The target is the major sperm protein of Strongyloidea, a nematode protein whose filaments drive the crawling of sperm cells. The site lies across its β-strands and neighbouring loops. It mixes nonpolar side chains and exposed backbone with charges of both signs.

The target sequence is: MSSIPPGDINTQPNAKIVFNAPYDDKHTYHIKIINASGRRIGWAIKTTNMKRLGVDPACGVLDPKEATLMAVSCDTFEYGREDTNNDRITVEWCNTPEGAAKQFRREWFQGDGMVRRKNLPIEYNP

The starting design, a helical minibinder of 66 residues, is: MSPEQRRLYRAFMRKIVKNLKRAAREGELDEVHQEGLHELSAQITDKGLRAFILEQLRKEYKRLAQ

Computed backbone of the complex, before any changes:
């Protein structure tokens, strides 16, 4: 099978997601995911700590130059006692098949087509 | 919640919670939960309903992950 690698996405923030103390109430921020390429993509989120971290929506489809907002939340936790060093979200994306409806399909990520990834580490300020 | 939204909620919760309970017994809880979150976002476009279902699924996930 021949496939074209997916083009770039941009995220805002670009490098990391930062939560601020105190952590005795749920925090929610939005990040923007932008399809900077010329082809429609499907995108999906993986998180390292699903007890602490939530995302909504967790997947979607973006036409060329289209953007979406994704809520990223952090539940309460005991800062300094729980391990947070490897917390991150990962945005995975791939080109959608020609003629596919604009609805996310997990099958797009399970074949031999190229999938790109971008990690957004989570920083927790004391 | 509309009657259609209630039907979607019940159907989705029944399916996913059953899968989560099985996954917990088989050591696949995180993978199955991640797949459920993707399925939720793919099938439910109404932001209010999606957020409500997400909260209920996270409560179940946390209970099973103890």
């Amino acid at each position: 099978m021949s496939s074209i690698p997916p083009g770039d996405i941009n995220t805002q923030p670009n490098a990391k997601i930062v939560f601020n103390a105190p952590y005795d109430d749920k925090h929610t921020y939005h990040i923007k995911i932008i399809n900077a390429s010329g082809r429609r993509i499907g995108w999906a989120i993986k998180t390292t700590n699903m007890k602490r971290l939530g995302v909504d929506p967790a997947c979607g489809v973006l036409d060329p130059k289209e953007a979406t907002l994704m809520a990223v939340s952090c539940d309460t936790f005991e800062y300094g006692r729980e391990d947070t060093n490897n917390d991150r979200i990962t945005v995975e994306w791939c080109n959608t098949p020609e003629g596919a409806a604009k609805q996310f399909r997990r099958e797009w990520f399970q074949g031999d087509g190229m999938v790109r990834r971008k990690n957004l580490p989570i920083e927790y300020n004391p | 919640m509309s009657p259609e939204q209630r039907r979607l909620y019940r159907a989705f919760m029944r399916k996913i919670v059953k899968n989560l309970k099985r996954a917990a017994r088989e050591g696949e809880l995180d993978e199955v939960h991640q797949e459920g979150l993707h399925e939720l976002s793919a099938q439910i476009t109404d932001k209010g309903l999606r957020a409500f279902i997400l909260e209920q699924l996270r409560k179940e996930y946390k209970r099973l992950a103890q």

Every structure and binding effect described here is computed from modelled interfaces, and none is measured.

The binder meets the site with two helices. Its second helix runs from the target's M50, past A44 and A58, to F104 and R106. Its third helix faces the target's D56, K51 and D75. Each trial is compared with the reference, the best design so far, which at first is the starting design.

If we introduce A11Q, H33F, Q34F and K62R, the prediction is steady binding. The binder's F33 rests on the target's M50 as histidine did. F34 lies against the target's K46, T47 and M50, but cannot make the hydrogen bond that glutamine gave to the I45 backbone. The binder's R62 keeps the salt bridge to the target's D75 and adds a bond to the K51 backbone, while position 11 stays clear of the interface. Gains and losses may cancel, and the reference stands.

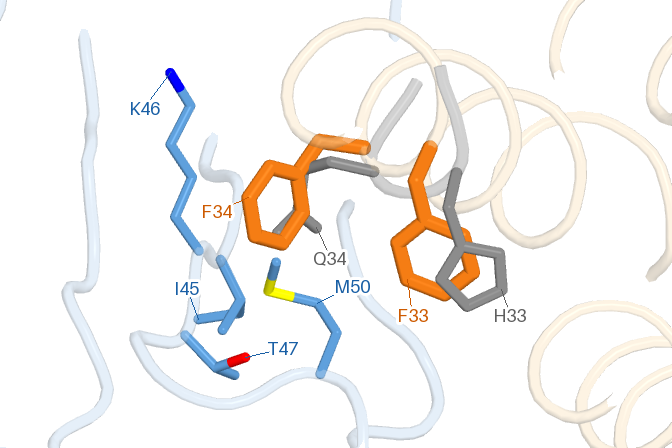
Q34F and H33F beside the target's I45, K46, T47 and M50, with old side chains gray, new ones orange and target residues blue. In every panel, a dashed line is a polar contact in that particular model; the text goes by what most predictions agree on, which may be fewer bonds.

In the models, Q56R with Y61F appears to boost binding. The binder's position 56 has no lasting contact with either side chain, and F61 covers the target's M50 and K51 as tyrosine did. Dropping a hydroxyl could suit that patch of methionine and lysine hydrocarbon, but the contacts show no clear cause, and neither mutation is tested alone. Both enter the reference.

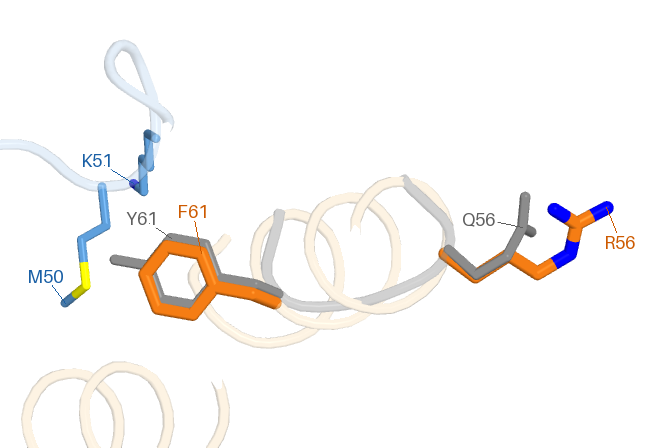
Y61F and Q56R, shown with the target's M50 and K51.

The predicted outcome of H38W for engagement of the target is an improvement. The binder's histidine sat on the target's A44, A58 and C59 and bonded to the I45 backbone. Tryptophan keeps all of this and reaches the target's K46 and R106 too, although the binder's Q34 gives up contacts with K46 and T47. The larger ring probably covers these small residues more fully while still offering an NH to the backbone. W38 is carried forward.

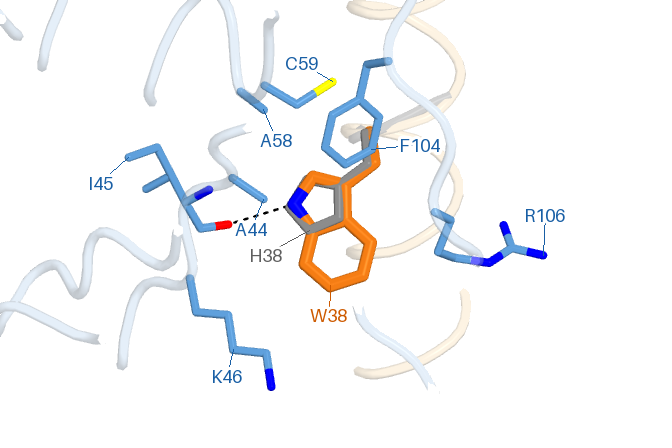
H38W among the target's A44, I45, K46, A58, C59, F104 and R106.

If you make L37F, S41D, R50E and A51Q in this binder, predicted binding falls steeply, and no dependable bound structure emerges. In the reference, the binder's R50 pairs with the target's D56 and its S41 bonds to the A58 backbone, while L37 and A51 only graze the surface. Acids at 41 and 50 would bring negative charge near the target's D56, so repulsion is plausible, though no single mutation can be blamed.

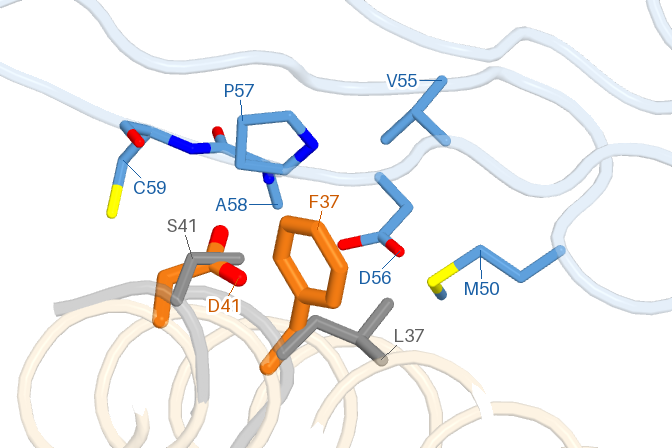
S41D and L37F laid onto the reference pose, near the target's M50, V55, D56, P57, A58 and C59.

With Q34K and K62N, the models show much looser binding and no settled placement. The binder's Q34 had bonded to the target's I45 backbone, and its K62 had paired with D75. Lysine at 34 would put a positive charge near the target's K46, while asparagine at 62 is too short and neutral to replace a salt bridge. Either could account for the loss.

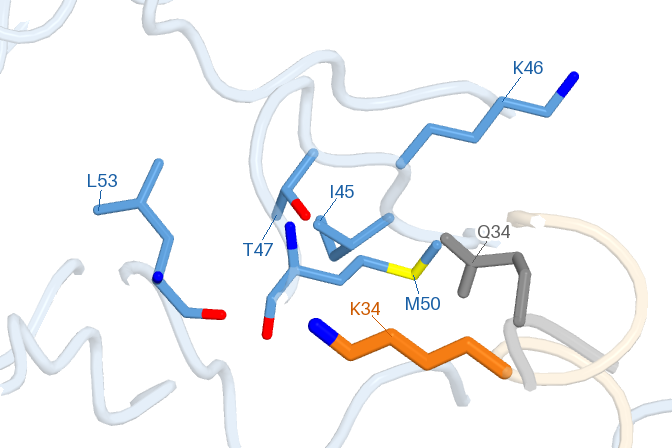
Q34K laid onto the reference pose, with the target's I45, K46, T47, M50 and L53.

Together, E35G, S41R, A42M and R58Q appear to compromise predicted binding severely, again leaving the complex undefined. The binder's R58 had tied the backbone of the target's M50, K51 and L53 to a salt bridge with D75, a network glutamine is unlikely to reproduce. Long side chains at 41 and 42 may crowd the target's P57 and F104, and glycine at 35 may loosen the helix near R106. These effects cannot be separated.

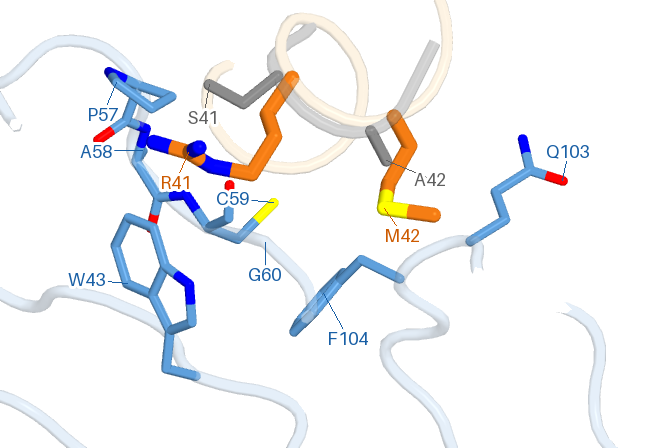
S41R and A42M laid onto the reference pose, with the target's W43, P57, A58, C59, G60, Q103 and F104.

For Q34R, S41A, R50Y and A51K, the computed outcome is a large loss, with no reliable docking. The set removes the binder's serine hydroxyl from the target's A58, takes away the arginine paired with D56, and again places a cation near K46. Any of these may contribute, and the reference is unchanged.

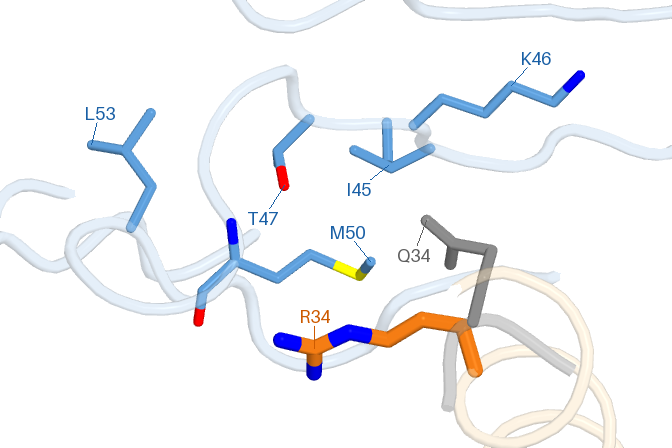
Q34R laid onto the reference pose, with the target's I45, K46, T47, M50 and L53.

If you make I16Q, D30E, E39D and S41G, predicted binding goes up. The binder's D39 forms a salt bridge with the target's R106 that glutamate did not, E30 stays on M50, and position 16 remains outside the interface. G41 loses the bond to the target's A58 backbone and only brushes P57 and C59, so that bond is evidently dispensable here. The binder's R50 now reaches the target's P57, which may reflect a closer fit. The credit cannot be divided, and all four mutations join the reference.

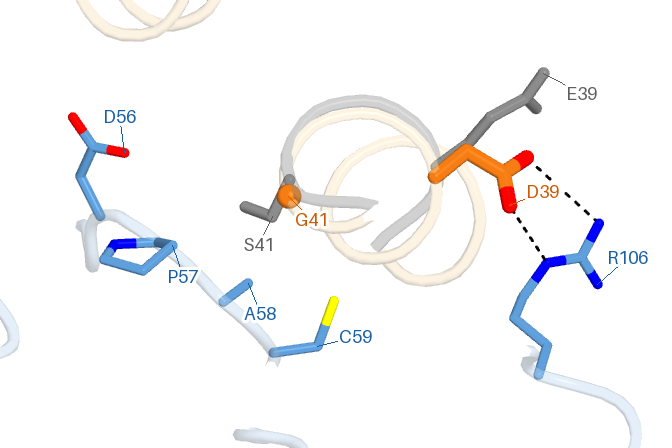
S41G and E39D with the target's D56, P57, A58, C59 and R106.

If we introduce R50Y alone, what we see is much looser predicted binding. The binder's tyrosine still touches the target's D56 and hydrogen-bonds to it, but the salt bridge and the P57 contact are gone. Farther along, the binder's R58 loses its bonds to the target's M50 and K51 backbone, and its E55 parts from K26. A neutral donor seems a poor substitute for a positive charge at this aspartate.

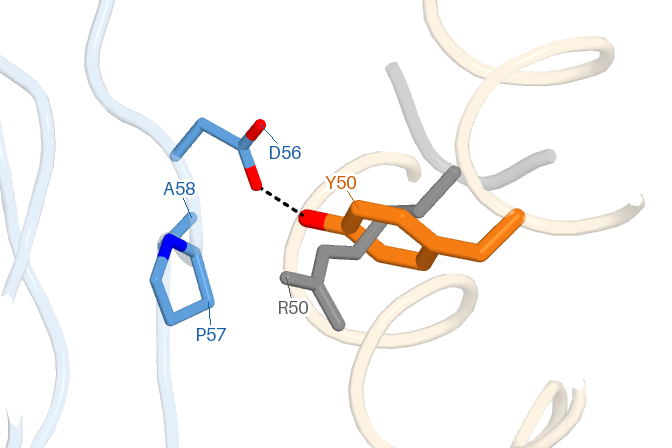
R50Y beside the target's D56, P57 and A58.

By the calculation, E30I appears to weaken binding greatly, and the binder finds no trustworthy position. Its glutamate had simply leaned on the target's M50, which isoleucine might seem to suit, so the contacts do not explain the result. Both aspartate and glutamate work here, and a branched, nonpolar residue may disturb this end of the binder's helix.

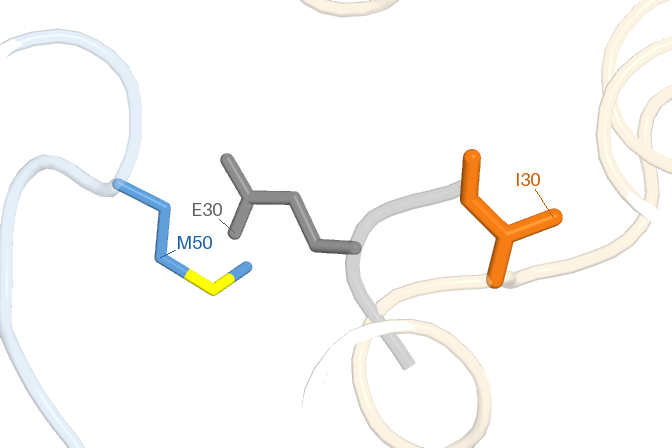
E30I laid onto the reference pose, next to the target's M50.

The modelled outcome of W38E is essentially no change. The binder's glutamate gives up the bond to the target's I45 backbone and the cover over A44, K46 and A58. In exchange it forms a salt bridge with R106 and touches F104, while staying on C59. Charge pairing apparently compensates for the lost ring, so this position has more than one solution. The reference keeps W38.

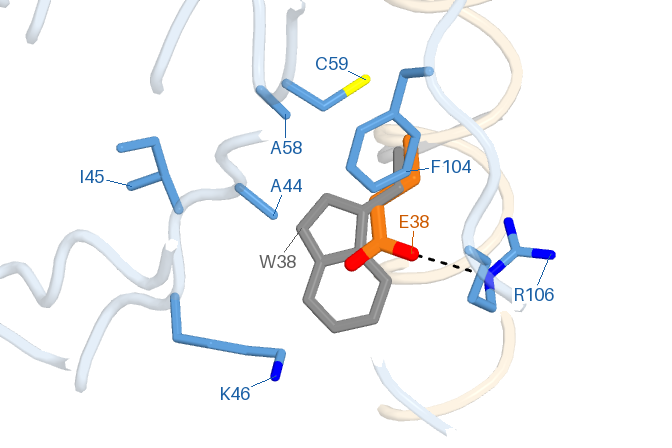
W38E among the target's A44, I45, K46, A58, C59, F104 and R106.

Make R50V and A51R, and expected binding drops sharply. The binder's V50 and R51 each merely skim the target's D56, and no salt bridge replaces the one lost. An arginine moved one place along a helix points in a different direction. Together with the tyrosine result, this suggests that the charge must come from position 50 itself.

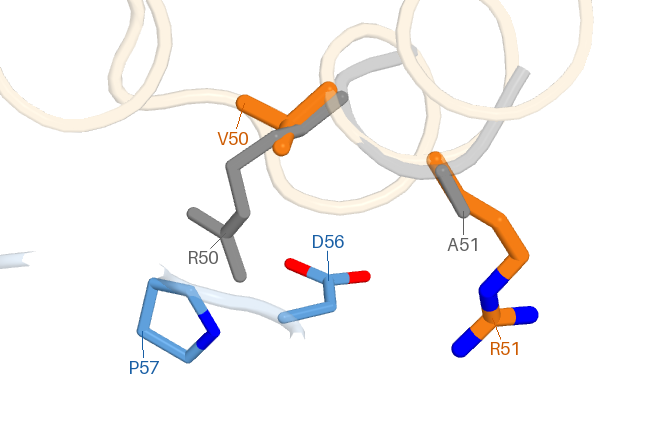
R50V and A51R with the target's D56 and P57.

With N19L and E35D, what the models show is steady binding. The binder's position 19 makes no persistent contact, and D35 pairs with the target's R106 as glutamate did. Its W38 also reaches the target's F104 and F109, without evident benefit. Either acid seems to serve at 35, and the reference stands.

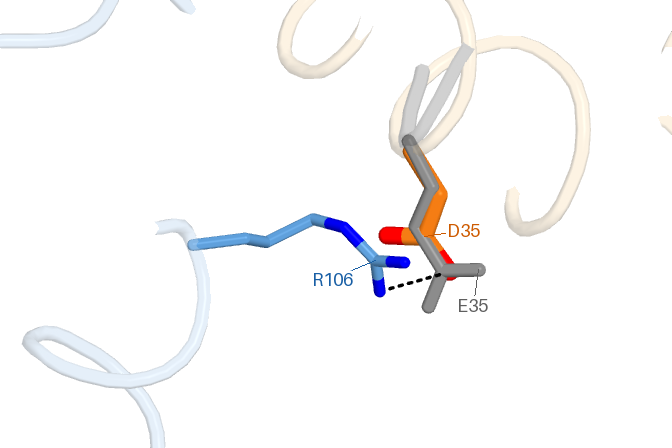
E35D beside the target's R106.

In the prediction, D39E appears to be neutral. Restoring the binder's glutamate removes this position's salt bridge to the target's R106, yet little follows from the loss. The earlier gain that included E39D therefore probably owed more to the accompanying mutations. The reference retains D39.

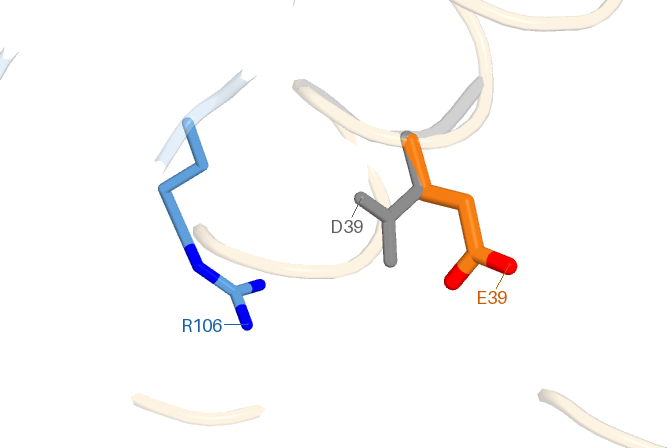
D39E beside the target's R106.

The outcome of Q34N, L54E, F61Y and K62R is a predicted loss. The binder's shorter N34 no longer bonds to the target's I45 backbone. Its E54 shifts from the target's D56 to G54, as might be expected of two acids kept close together. Y61 and R62 preserve their predecessors' contacts, but the binder's R58 loses its bonds to the target's M50 and K51 backbone. The cost cannot be assigned to one mutation.

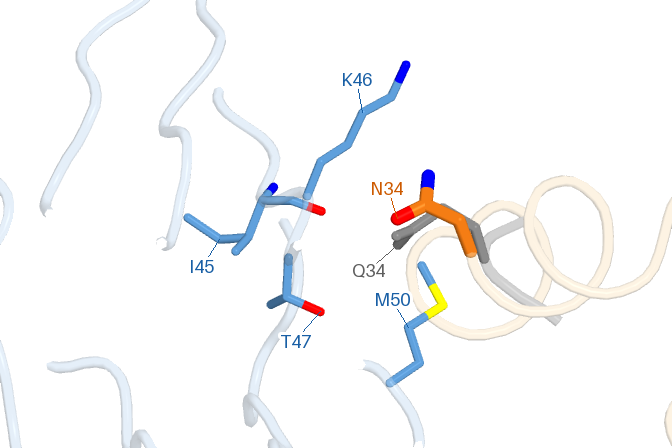
Q34N with the target's I45, K46, T47 and M50.

If you make D39Y and F61I, computed binding goes down heavily and the binder adopts a different pose. Neither new side chain holds a contact, whereas the binder's D39 had met the target's R106 and its F61 had covered M50 and K51. Since position 39 can do without its salt bridge, the missing ring at 61 is a reasonable suspect, although a bulky tyrosine could also be disruptive.

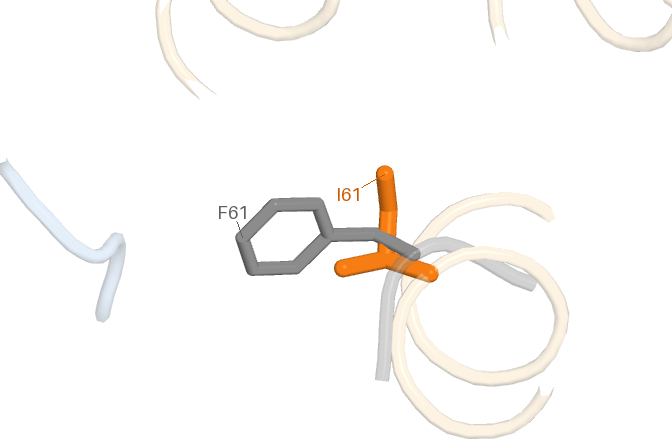
F61I with the old binder laid onto the new pose, where no target residue is near enough to be drawn.

If we introduce Q43Y, the forecast is looser binding. The binder's tyrosine lies against the target's Q103, which glutamine hardly reached, but its R58 loses the bond to the target's L53 backbone. Added bulk at this edge may shift the binder at the expense of contacts elsewhere, and the mutation is not kept.

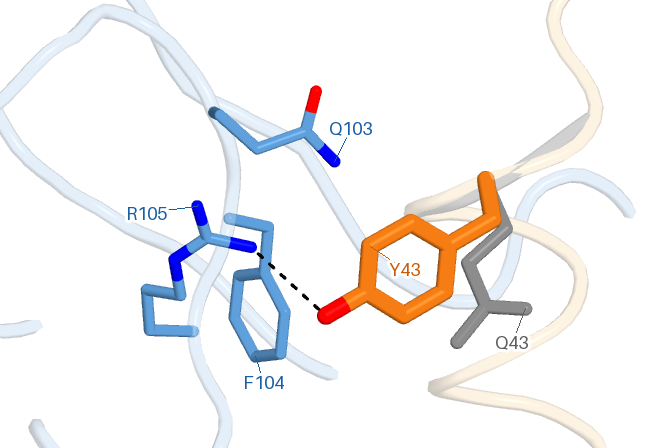
Q43Y near the target's Q103, F104 and R105.

The best design overall carries I16Q, D30E, H38W, E39D, S41G, Q56R and Y61F. It is predicted to bind far better than the starting design, and its interface is modelled with confidence.

Its sequence is: MSPEQRRLYRAFMRKQVKNLKRAAREGELEEVHQEGLWDLGAQITDKGLRAFILERLRKEFKRLAQ

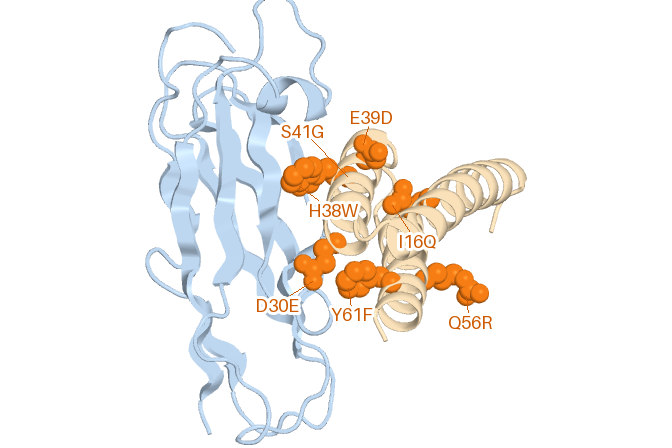
The final complex, with the target pale blue, the binder pale orange and the side chains that differ from the start as orange spheres.

For this target, the predictions favor a binder whose third helix meets the target's acids with positive charges. The clearest case is the binder's R50 against the target's D56. The binder's R58 and K62 both pair with the target's D75, with R58 also gripping the backbone around M50 to L53, although their importance is inferred only from combined mutations. An aromatic ring at binder position 61 suits the target's M50 and K51, and leucine at 54 sits well beside D56.

On the second helix, the predictions favor an acid at binder position 30, small residues at 41 and 42, and acidic side chains facing the target's R106, with latitude at 35 and 39. At 38, tryptophan over the target's A44, A58 and C59 improves on histidine, and glutamate paired with R106 does about as well. Glutamine at 34 bonds to the target's I45 backbone, though a variant with phenylalanine there holds level. The models argue against losing the charge at binder position 50, isoleucine at 30 and tyrosine at 43. Less certainly, they also discourage cations at 34, near the target's K46, and added acids near its D56.